Q: A glutamate on one of the target's helices is met by two tyrosines and two arginines from the starting antibody Fv. The target is a bacterial HicB family antitoxin, from a type II toxin-antitoxin system.

Target sequence: MFSTYTAKYIKIKSGYMGQLVEWPEIITEGRNLEECREELKDVSQEMILAYRQQGKEIPAGGSLLGK

Starting heavy and light chains: VH: QVQLPESGPRLVKPSETLSLTCSVSGESIISSFGYNTWIRQHPGKGLEWIGNIYNNGITNYSPSLKTRLTISIDTSKNQFYLRLNSATAADTAVYYCARRSRRSYSSGVFRKYQYVWGQGTTVTVSS VL: DIVMTQSPLSLPVTPGEPASISCRSSQSPVGSLPSKRLDWYLQKPGQSPQLLIYLTSKRFSGVPDRFSGSGSGTYFTLKISRVEAEDVGVYYCMQSAQLPRTFGQGTKVEIK

How should I read the comparisons?

A: All structures and effects come from comparing computed models of the interface, not from measurement. Numbering is sequential along each chain, and the glutamate you describe is target Glu46. Each variant is compared with the baseline, the best design so far.

Q: What does heavy Arg100→Ser/light Leu33→Glu do?

A: It underperforms in silico. Heavy Arg100, in CDR-H3, loses its salt bridge to target Asp42, and light position 33, in CDR-L1, stops resting against target Lys41. Heavy Arg102 picks up Asp42, but apparently does not make up the loss.

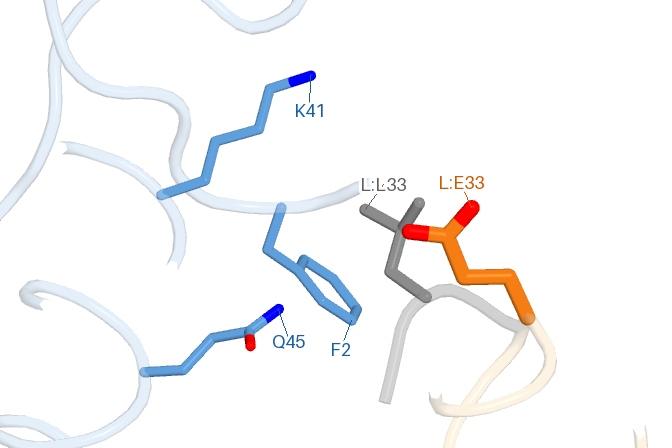
Light Leu33→Glu near target Phe2, Lys41 and Gln45, with the old side chain gray, the new one orange and target residues blue. Each close-up shows one of several predicted models, with close polar atoms joined by dashes; the discussion ignores those that don't recur across predictions.

Q: And heavy Tyr54→His/Arg100→Tyr?

A: The calculation strongly disfavors it. In the baseline, heavy Tyr54 of CDR-H2 hydrogen-bonds to target Glu46 and lies against Ala50. Histidine is shorter, and tyrosine lacks the charge of heavy Arg100. Both may matter, but the variant cannot be placed reliably.

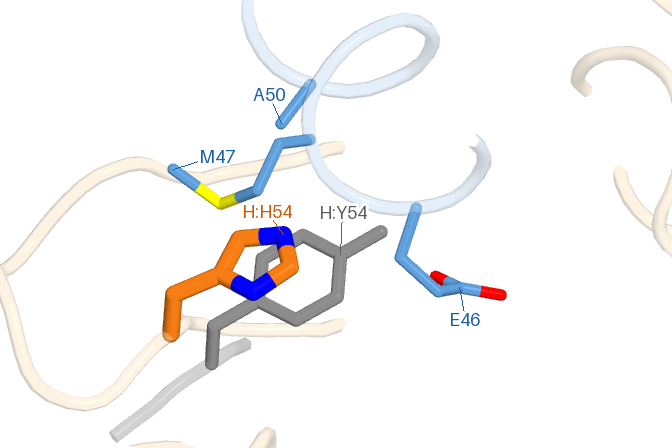
Heavy Tyr54→His with target Glu46, Met47 and Ala50.

Q: What about heavy Tyr35→Asp/Tyr54→Phe/Tyr61→Arg?

A: Predicted affinity decreases sharply, and the binding geometry is uncertain. Heavy Tyr35, in CDR-H1, lies against target Glu46, where aspartate could be repelled, and phenylalanine lacks the hydroxyl of heavy Tyr54. Heavy Tyr61 holds target Gln53 through a backbone hydrogen bond, so its side chain's role is less clear.

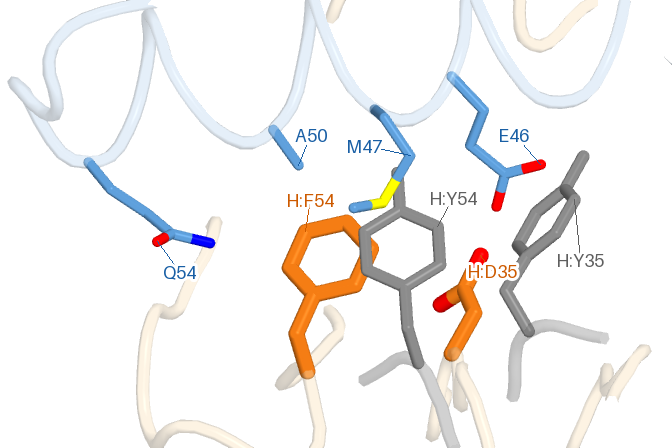
Heavy Tyr54→Phe/Tyr35→Asp with target Glu46, Met47, Ala50 and Gln54.

Q: How does heavy Asn60→His/light Arg37→His fare?

A: It is predicted to be harmful. Heavy Asn60 sits against target Ala50, where a ring may be too bulky, while light Arg37 bridges target Asp42 and Glu46, which a mostly neutral histidine would do poorly. Without a trustworthy model of the complex, these remain guesses.

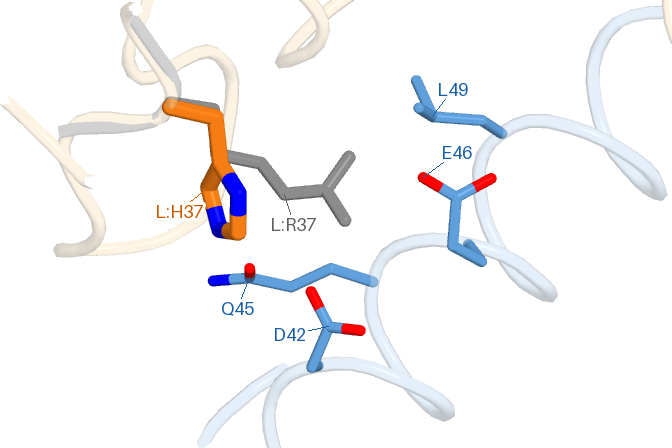
Light Arg37→His, laid onto the earlier pose, with target Asp42, Gln45, Glu46 and Leu49.

Q: What happens with heavy Arg103→Gly/Tyr105→Phe in CDR-H3?

A: Predicted affinity is essentially unchanged. Removing heavy Arg103 costs a salt bridge to target Glu35 but also relieves a like-charge approach to Arg31, so the effects may cancel. Heavy Phe105 still touches target Ser14 and gains a backbone hydrogen bond to Glu29.

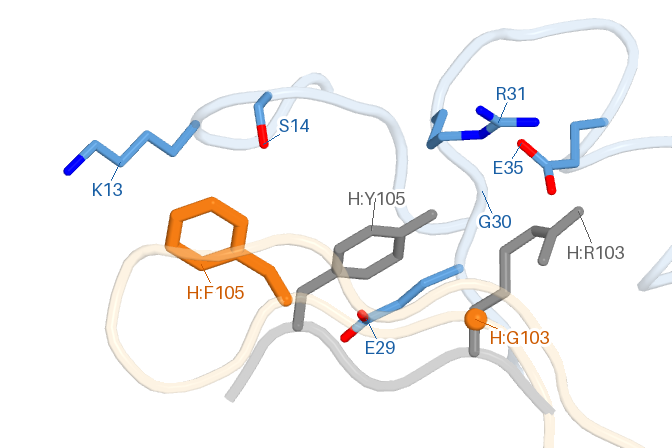
Heavy Tyr105→Phe/Arg103→Gly with target Ser14, Glu29, Gly30, Arg31 and Glu35.

Q: And heavy Lys112→Tyr/light Arg37→Gly?

A: The pair is predicted to be harmless. The salt bridges of light Arg37 disappear, as does the like-charge encounter between heavy Lys112 and target Arg31. The antibody shifts, with heavy Arg102 reaching target Asp42 and light Ser35 bonding to target Gln45. Light Arg37 thus looks dispensable in this setting.

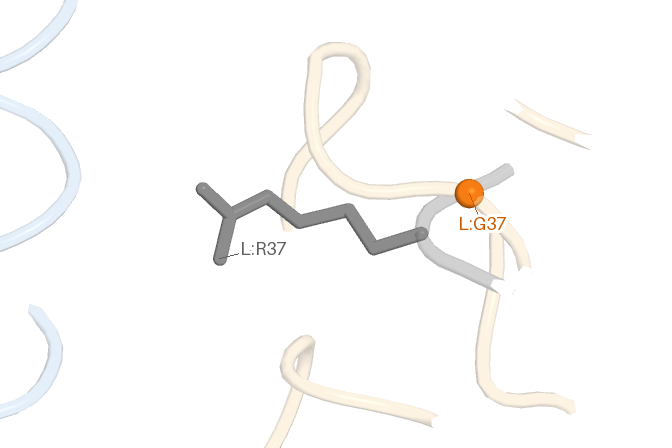
Light Arg37→Gly, with the old binder laid onto the new pose and no target residue close enough to draw.

Q: What comes of heavy Arg111→Asn/light Leu99→Thr?

A: The modelled interface improves, and this becomes the baseline. Heavy position 111 has no lasting target contact before or after. In CDR-L3, light Thr99 only grazes target Leu49 and Gln53, which the leucine pressed against. Heavy Asn60 and Lys66 now hydrogen-bond to target Gln53, so the smaller residue may make room for polar partners, though neither substitution is tested alone.

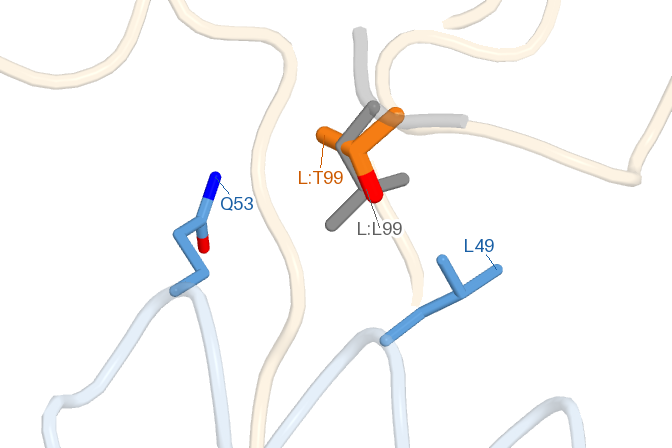
Light Leu99→Thr with target Leu49 and Gln53.

Q: What about heavy Thr59→Asp/light Ser32→Pro/Leu33→Thr?

A: This variant is disfavored by the calculation. Heavy Asp59 keeps the threonine's hydrogen bonds to target Gln54. Light Pro32 trades serine's bonds to target Gln45 and Arg52 for nonpolar contact, and light Thr33 bonds to Gln45 but leaves Lys41. The visible losses are in CDR-L1, although the added negative charge could also contribute.

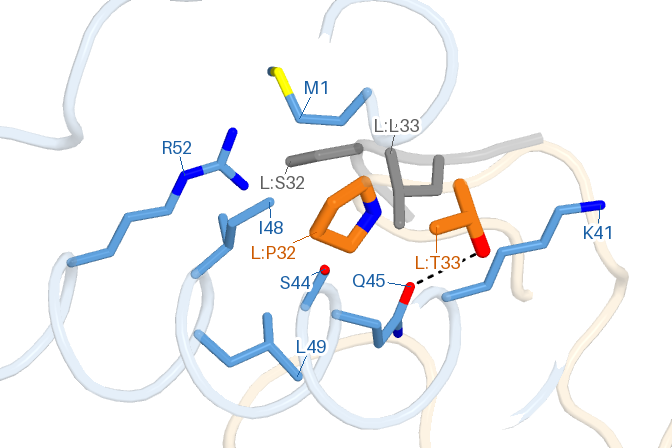
Light Ser32→Pro/Leu33→Thr with target Lys41, Gln45, Ile48, Leu49 and Arg52.

Q: And heavy Asn60→Thr/light Arg37→Asn/Ala97→Ile?

A: It underperforms badly in silico, with no dependable placement. The baseline has heavy Asn60 bonded to target Gln53, light Arg37 paired with target Asp42 and Glu46, and light Ala97 making a backbone hydrogen bond to target Gln45. Since an earlier variant tolerates losing light Arg37, the lost amide or bulkier isoleucine may matter more.

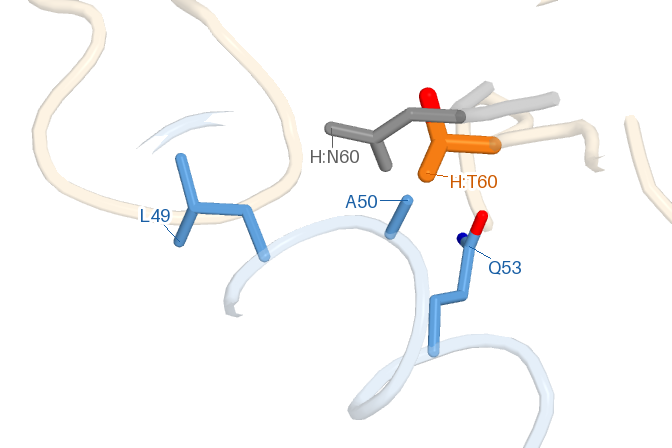
Heavy Asn60→Thr with target Leu49, Ala50 and Gln53.

Q: How about heavy Phe33→Glu/Arg100→Ser/light Ser32→His?

A: The modelled interface deteriorates severely, and the complex is poorly defined. Heavy Phe33 normally covers target Val43 and Met47, a nonpolar patch ill suited to glutamate. Serine cannot replace the salt bridges from heavy Arg100 to target Glu39 and Asp42, and histidine may disturb the hydrogen bonds at light position 32.

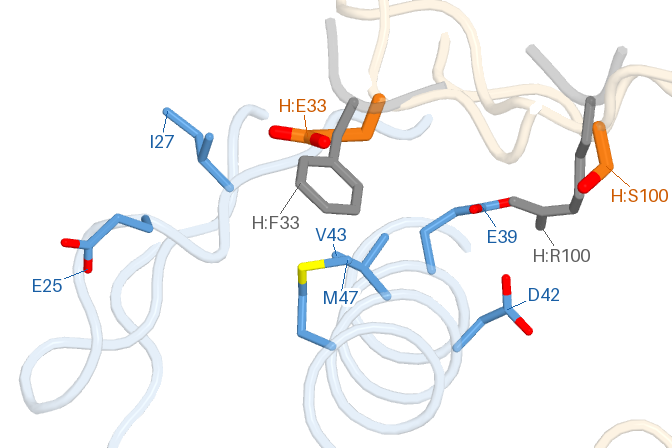
Heavy Phe33→Glu/Arg100→Ser, laid onto the earlier pose, with target Glu39, Asp42, Val43 and Met47.

Q: What does heavy Lys112→Tyr/Tyr113→Asn/light Ser32→Leu do?

A: The calculation finds little difference. Heavy Tyr112 gains contact with target Arg31, and heavy Asn113 hydrogen-bonds to target Glu35, where the tyrosine only brushed Glu39 and Asp42. Light Leu32 still touches target Ile48 but gives up serine's hydrogen bonds. Gains and losses may balance.

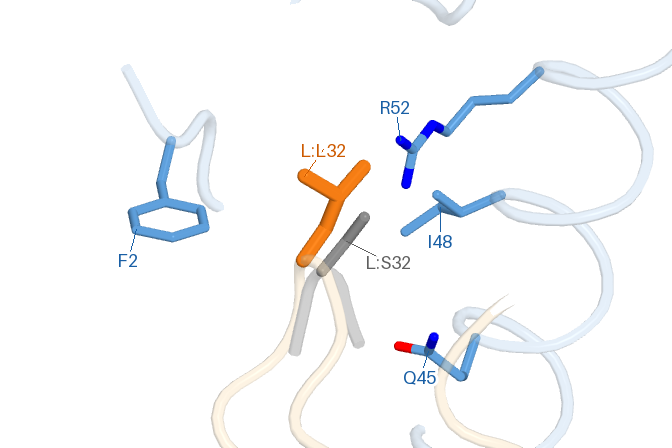
Light Ser32→Leu with target Phe2, Gln45, Ile48 and Arg52.

Q: And heavy Tyr54→Glu/light Arg101→Pro?

A: Predicted affinity decreases steeply. Target Glu46 loses both the hydrogen bond from heavy Tyr54 and the salt bridge from light Arg101. The antibody adopts a different pose, with heavy Glu54 bonded to target Gln53 and light Pro101 out of contact. Replacing two partners of a carboxylate with an acid and a proline plausibly unseats it.

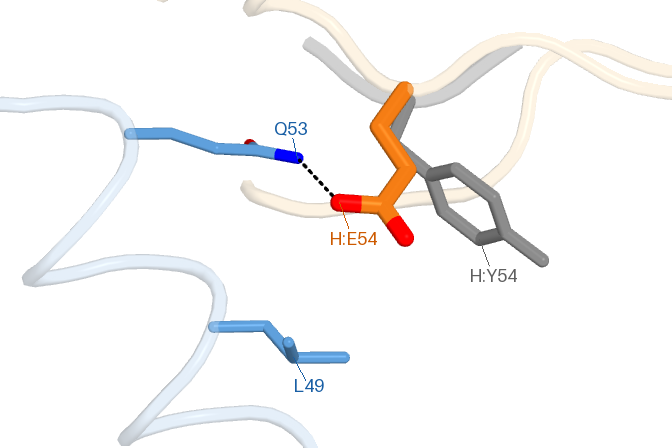
Heavy Tyr54→Glu, with the old binder laid onto the new pose, near target Leu49 and Gln53.

Q: What about heavy Phe33→Ile/Asn60→Ala?

A: These substitutions are together predicted to be harmful. Heavy Ile33 keeps target Val43 but exchanges Met47 for Ile27 and Thr28. Heavy Ala60 still meets target Ala50 but cannot hydrogen-bond to Gln53. Staying nonpolar at the first position and small at the second seems insufficient.

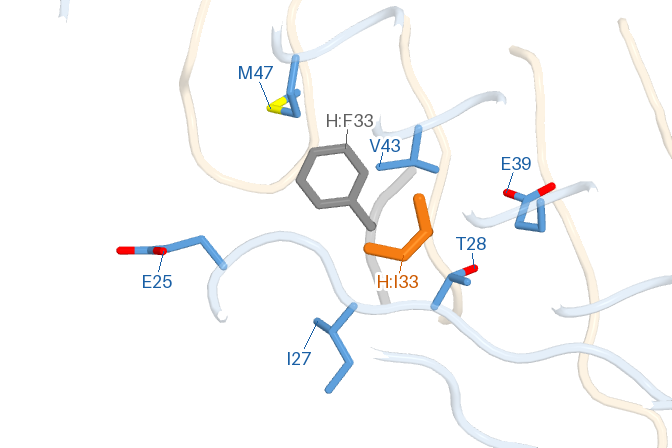
Heavy Phe33→Ile with target Ile27, Thr28, Val43 and Met47.

Q: How does heavy Asn60→Ser/Arg100→His compare?

A: It is heavily disfavored by the calculation. Heavy Ser60 retains target Ala50 but loses the bond to Gln53. Heavy His100 hardly reaches target Glu39 and Asp42, both of which formed salt bridges with the arginine. Length and charge probably both count here.

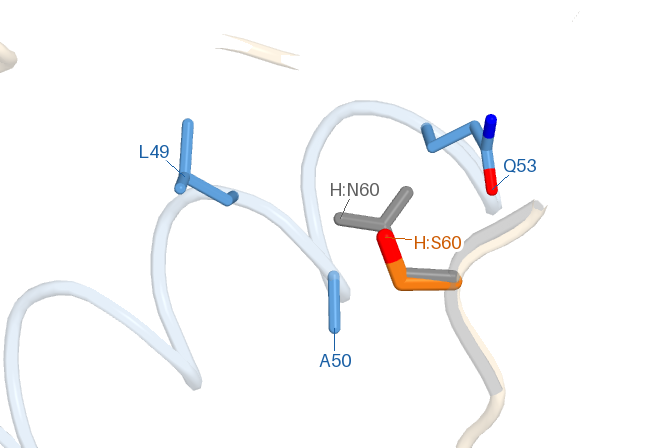
Heavy Asn60→Ser with target Leu49, Ala50 and Gln53.

Q: And heavy Arg102→Trp/light Leu33→Ser?

A: The variant substantially underperforms in silico, and no convincing arrangement emerges. In the baseline, heavy Arg102 pairs with target Glu39 and Asp42 and touches Val43, while light Leu33 lies against target Lys41 and Gln45. Tryptophan offers those acids no charge, and serine offers less surface.

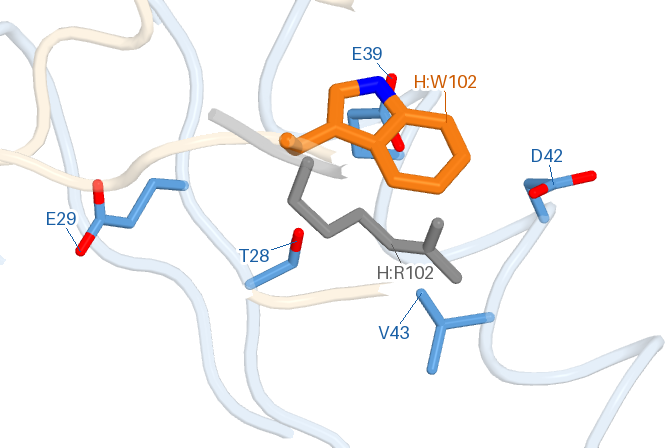
Heavy Arg102→Trp, laid onto the earlier pose, with target Glu39, Asp42 and Val43.

Q: What happens with heavy Tyr113→Arg/light Gly31→Asp/Ser32→Asp?

A: Predicted affinity increases, and all three substitutions join the baseline. Where the tyrosine made only glancing contact, heavy Arg113 forms salt bridges with target Glu35, Glu38 and Glu39. Neither light-chain aspartate engages the target steadily, and the hydrogen bonds of light Ser32 vanish. The arginine is the likeliest cause, although no variant isolates it.

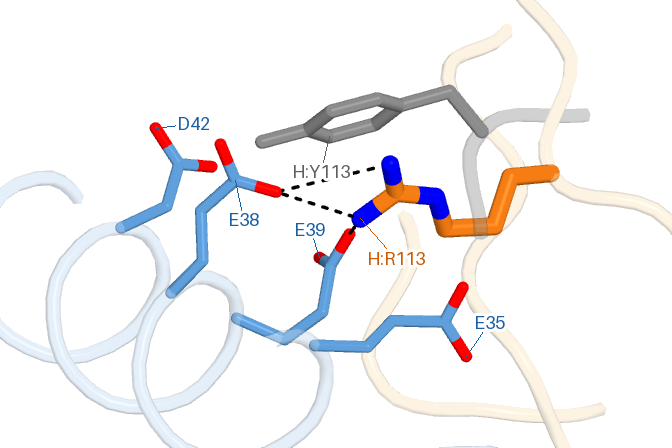
Heavy Tyr113→Arg with target Glu35, Glu38, Glu39 and Asp42.

Q: What about heavy Tyr54→Phe/Asn60→Ser/light Thr99→Leu?

A: The modelled interface deteriorates. Heavy Phe54 stays against target Glu46 and Met47 but lacks the hydrogen bond. Light Leu99 regains contact with target Leu49 and Gln53, while heavy Ser60 loses the bond to Gln53 and heavy Lys66 no longer rests on it. Nonpolar contact seems a poor exchange for these polar links.

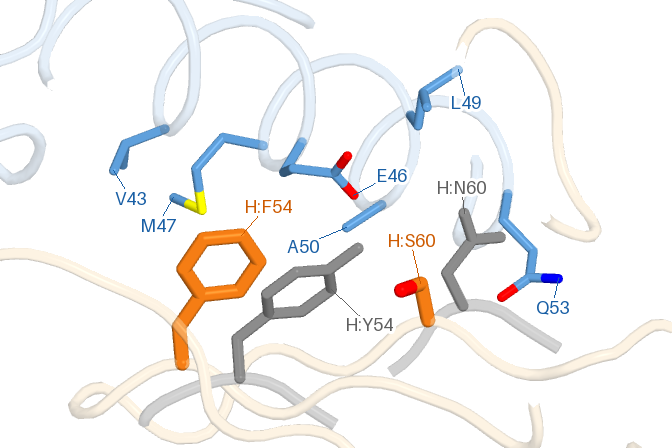
Heavy Tyr54→Phe/Asn60→Ser with target Glu46, Met47, Ala50 and Gln53.

Q: And heavy Phe33→Ile/Arg102→Tyr/light Lys58→Asn?

A: The calculation disfavors it by a wide margin. Heavy Ile33 leaves target Val43 and Met47. Heavy Tyr102 occupies the arginine's place and hydrogen-bonds to target Asp42, but forms no salt bridges. Light position 58, in CDR-L2, loses its salt bridge to target Glu38, and heavy Arg113 releases target Glu35. Filling the space apparently cannot replace charge.

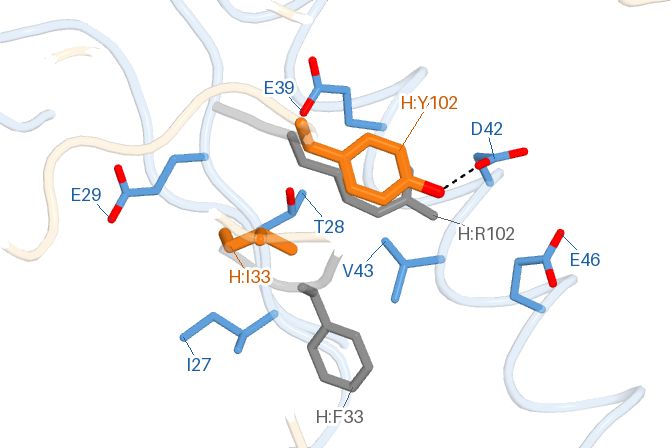
Heavy Arg102→Tyr/Phe33→Ile with target Ile27, Thr28, Glu39, Asp42 and Val43.

Q: Which design is best overall?

A: The one carrying heavy Arg111→Asn/Tyr113→Arg/light Gly31→Asp/Ser32→Asp/Leu99→Thr. It far outperforms the start in silico, with a confidently modelled interface.

Its sequences: VH: QVQLPESGPRLVKPSETLSLTCSVSGESIISSFGYNTWIRQHPGKGLEWIGNIYNNGITNYSPSLKTRLTISIDTSKNQFYLRLNSATAADTAVYYCARRSRRSYSSGVFNKRQYVWGQGTTVTVSS VL: DIVMTQSPLSLPVTPGEPASISCRSSQSPVDDLPSKRLDWYLQKPGQSPQLLIYLTSKRFSGVPDRFSGSGSGTYFTLKISRVEAEDVGVYYCMQSAQTPRTFGQGTKVEIK

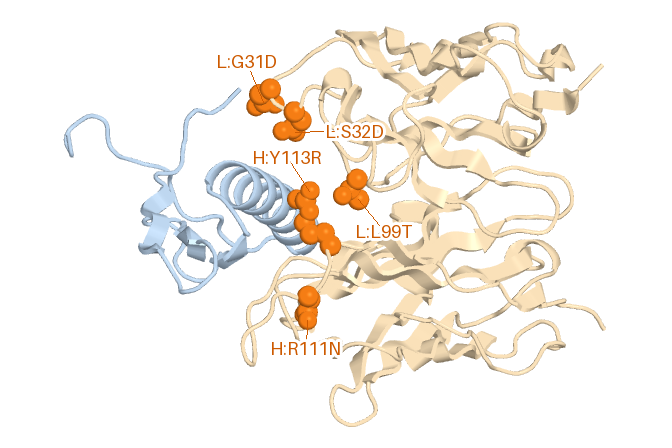
The final complex, with the target pale blue, the binder pale orange and side chains that differ from the start as orange spheres.

Q: So what does this target want from a binder?

A: Since the substitutions come in groups, individual roles are inferred. Above all, the predictions favor long, positive side chains along the acidic helical face. Heavy Arg100, Arg102 and Arg113 and light Lys58 together meet target Glu35, Glu38, Glu39 and Asp42. Target Glu46 takes a salt bridge from light Arg101 and a hydrogen bond from heavy Tyr54.

They also favor heavy Phe33 over target Val43 and Met47, and an amide at heavy position 60 for target Gln53, with a small residue nearby at light position 99. Heavy positions 103, 105 and 112 and light position 32 appear more forgiving.

The calculations argue against neutralizing heavy Arg100 or Arg102, removing the hydroxyl of heavy Tyr54, replacing heavy Phe33 or Asn60, and placing acids beside target Glu46 or on the nonpolar patch.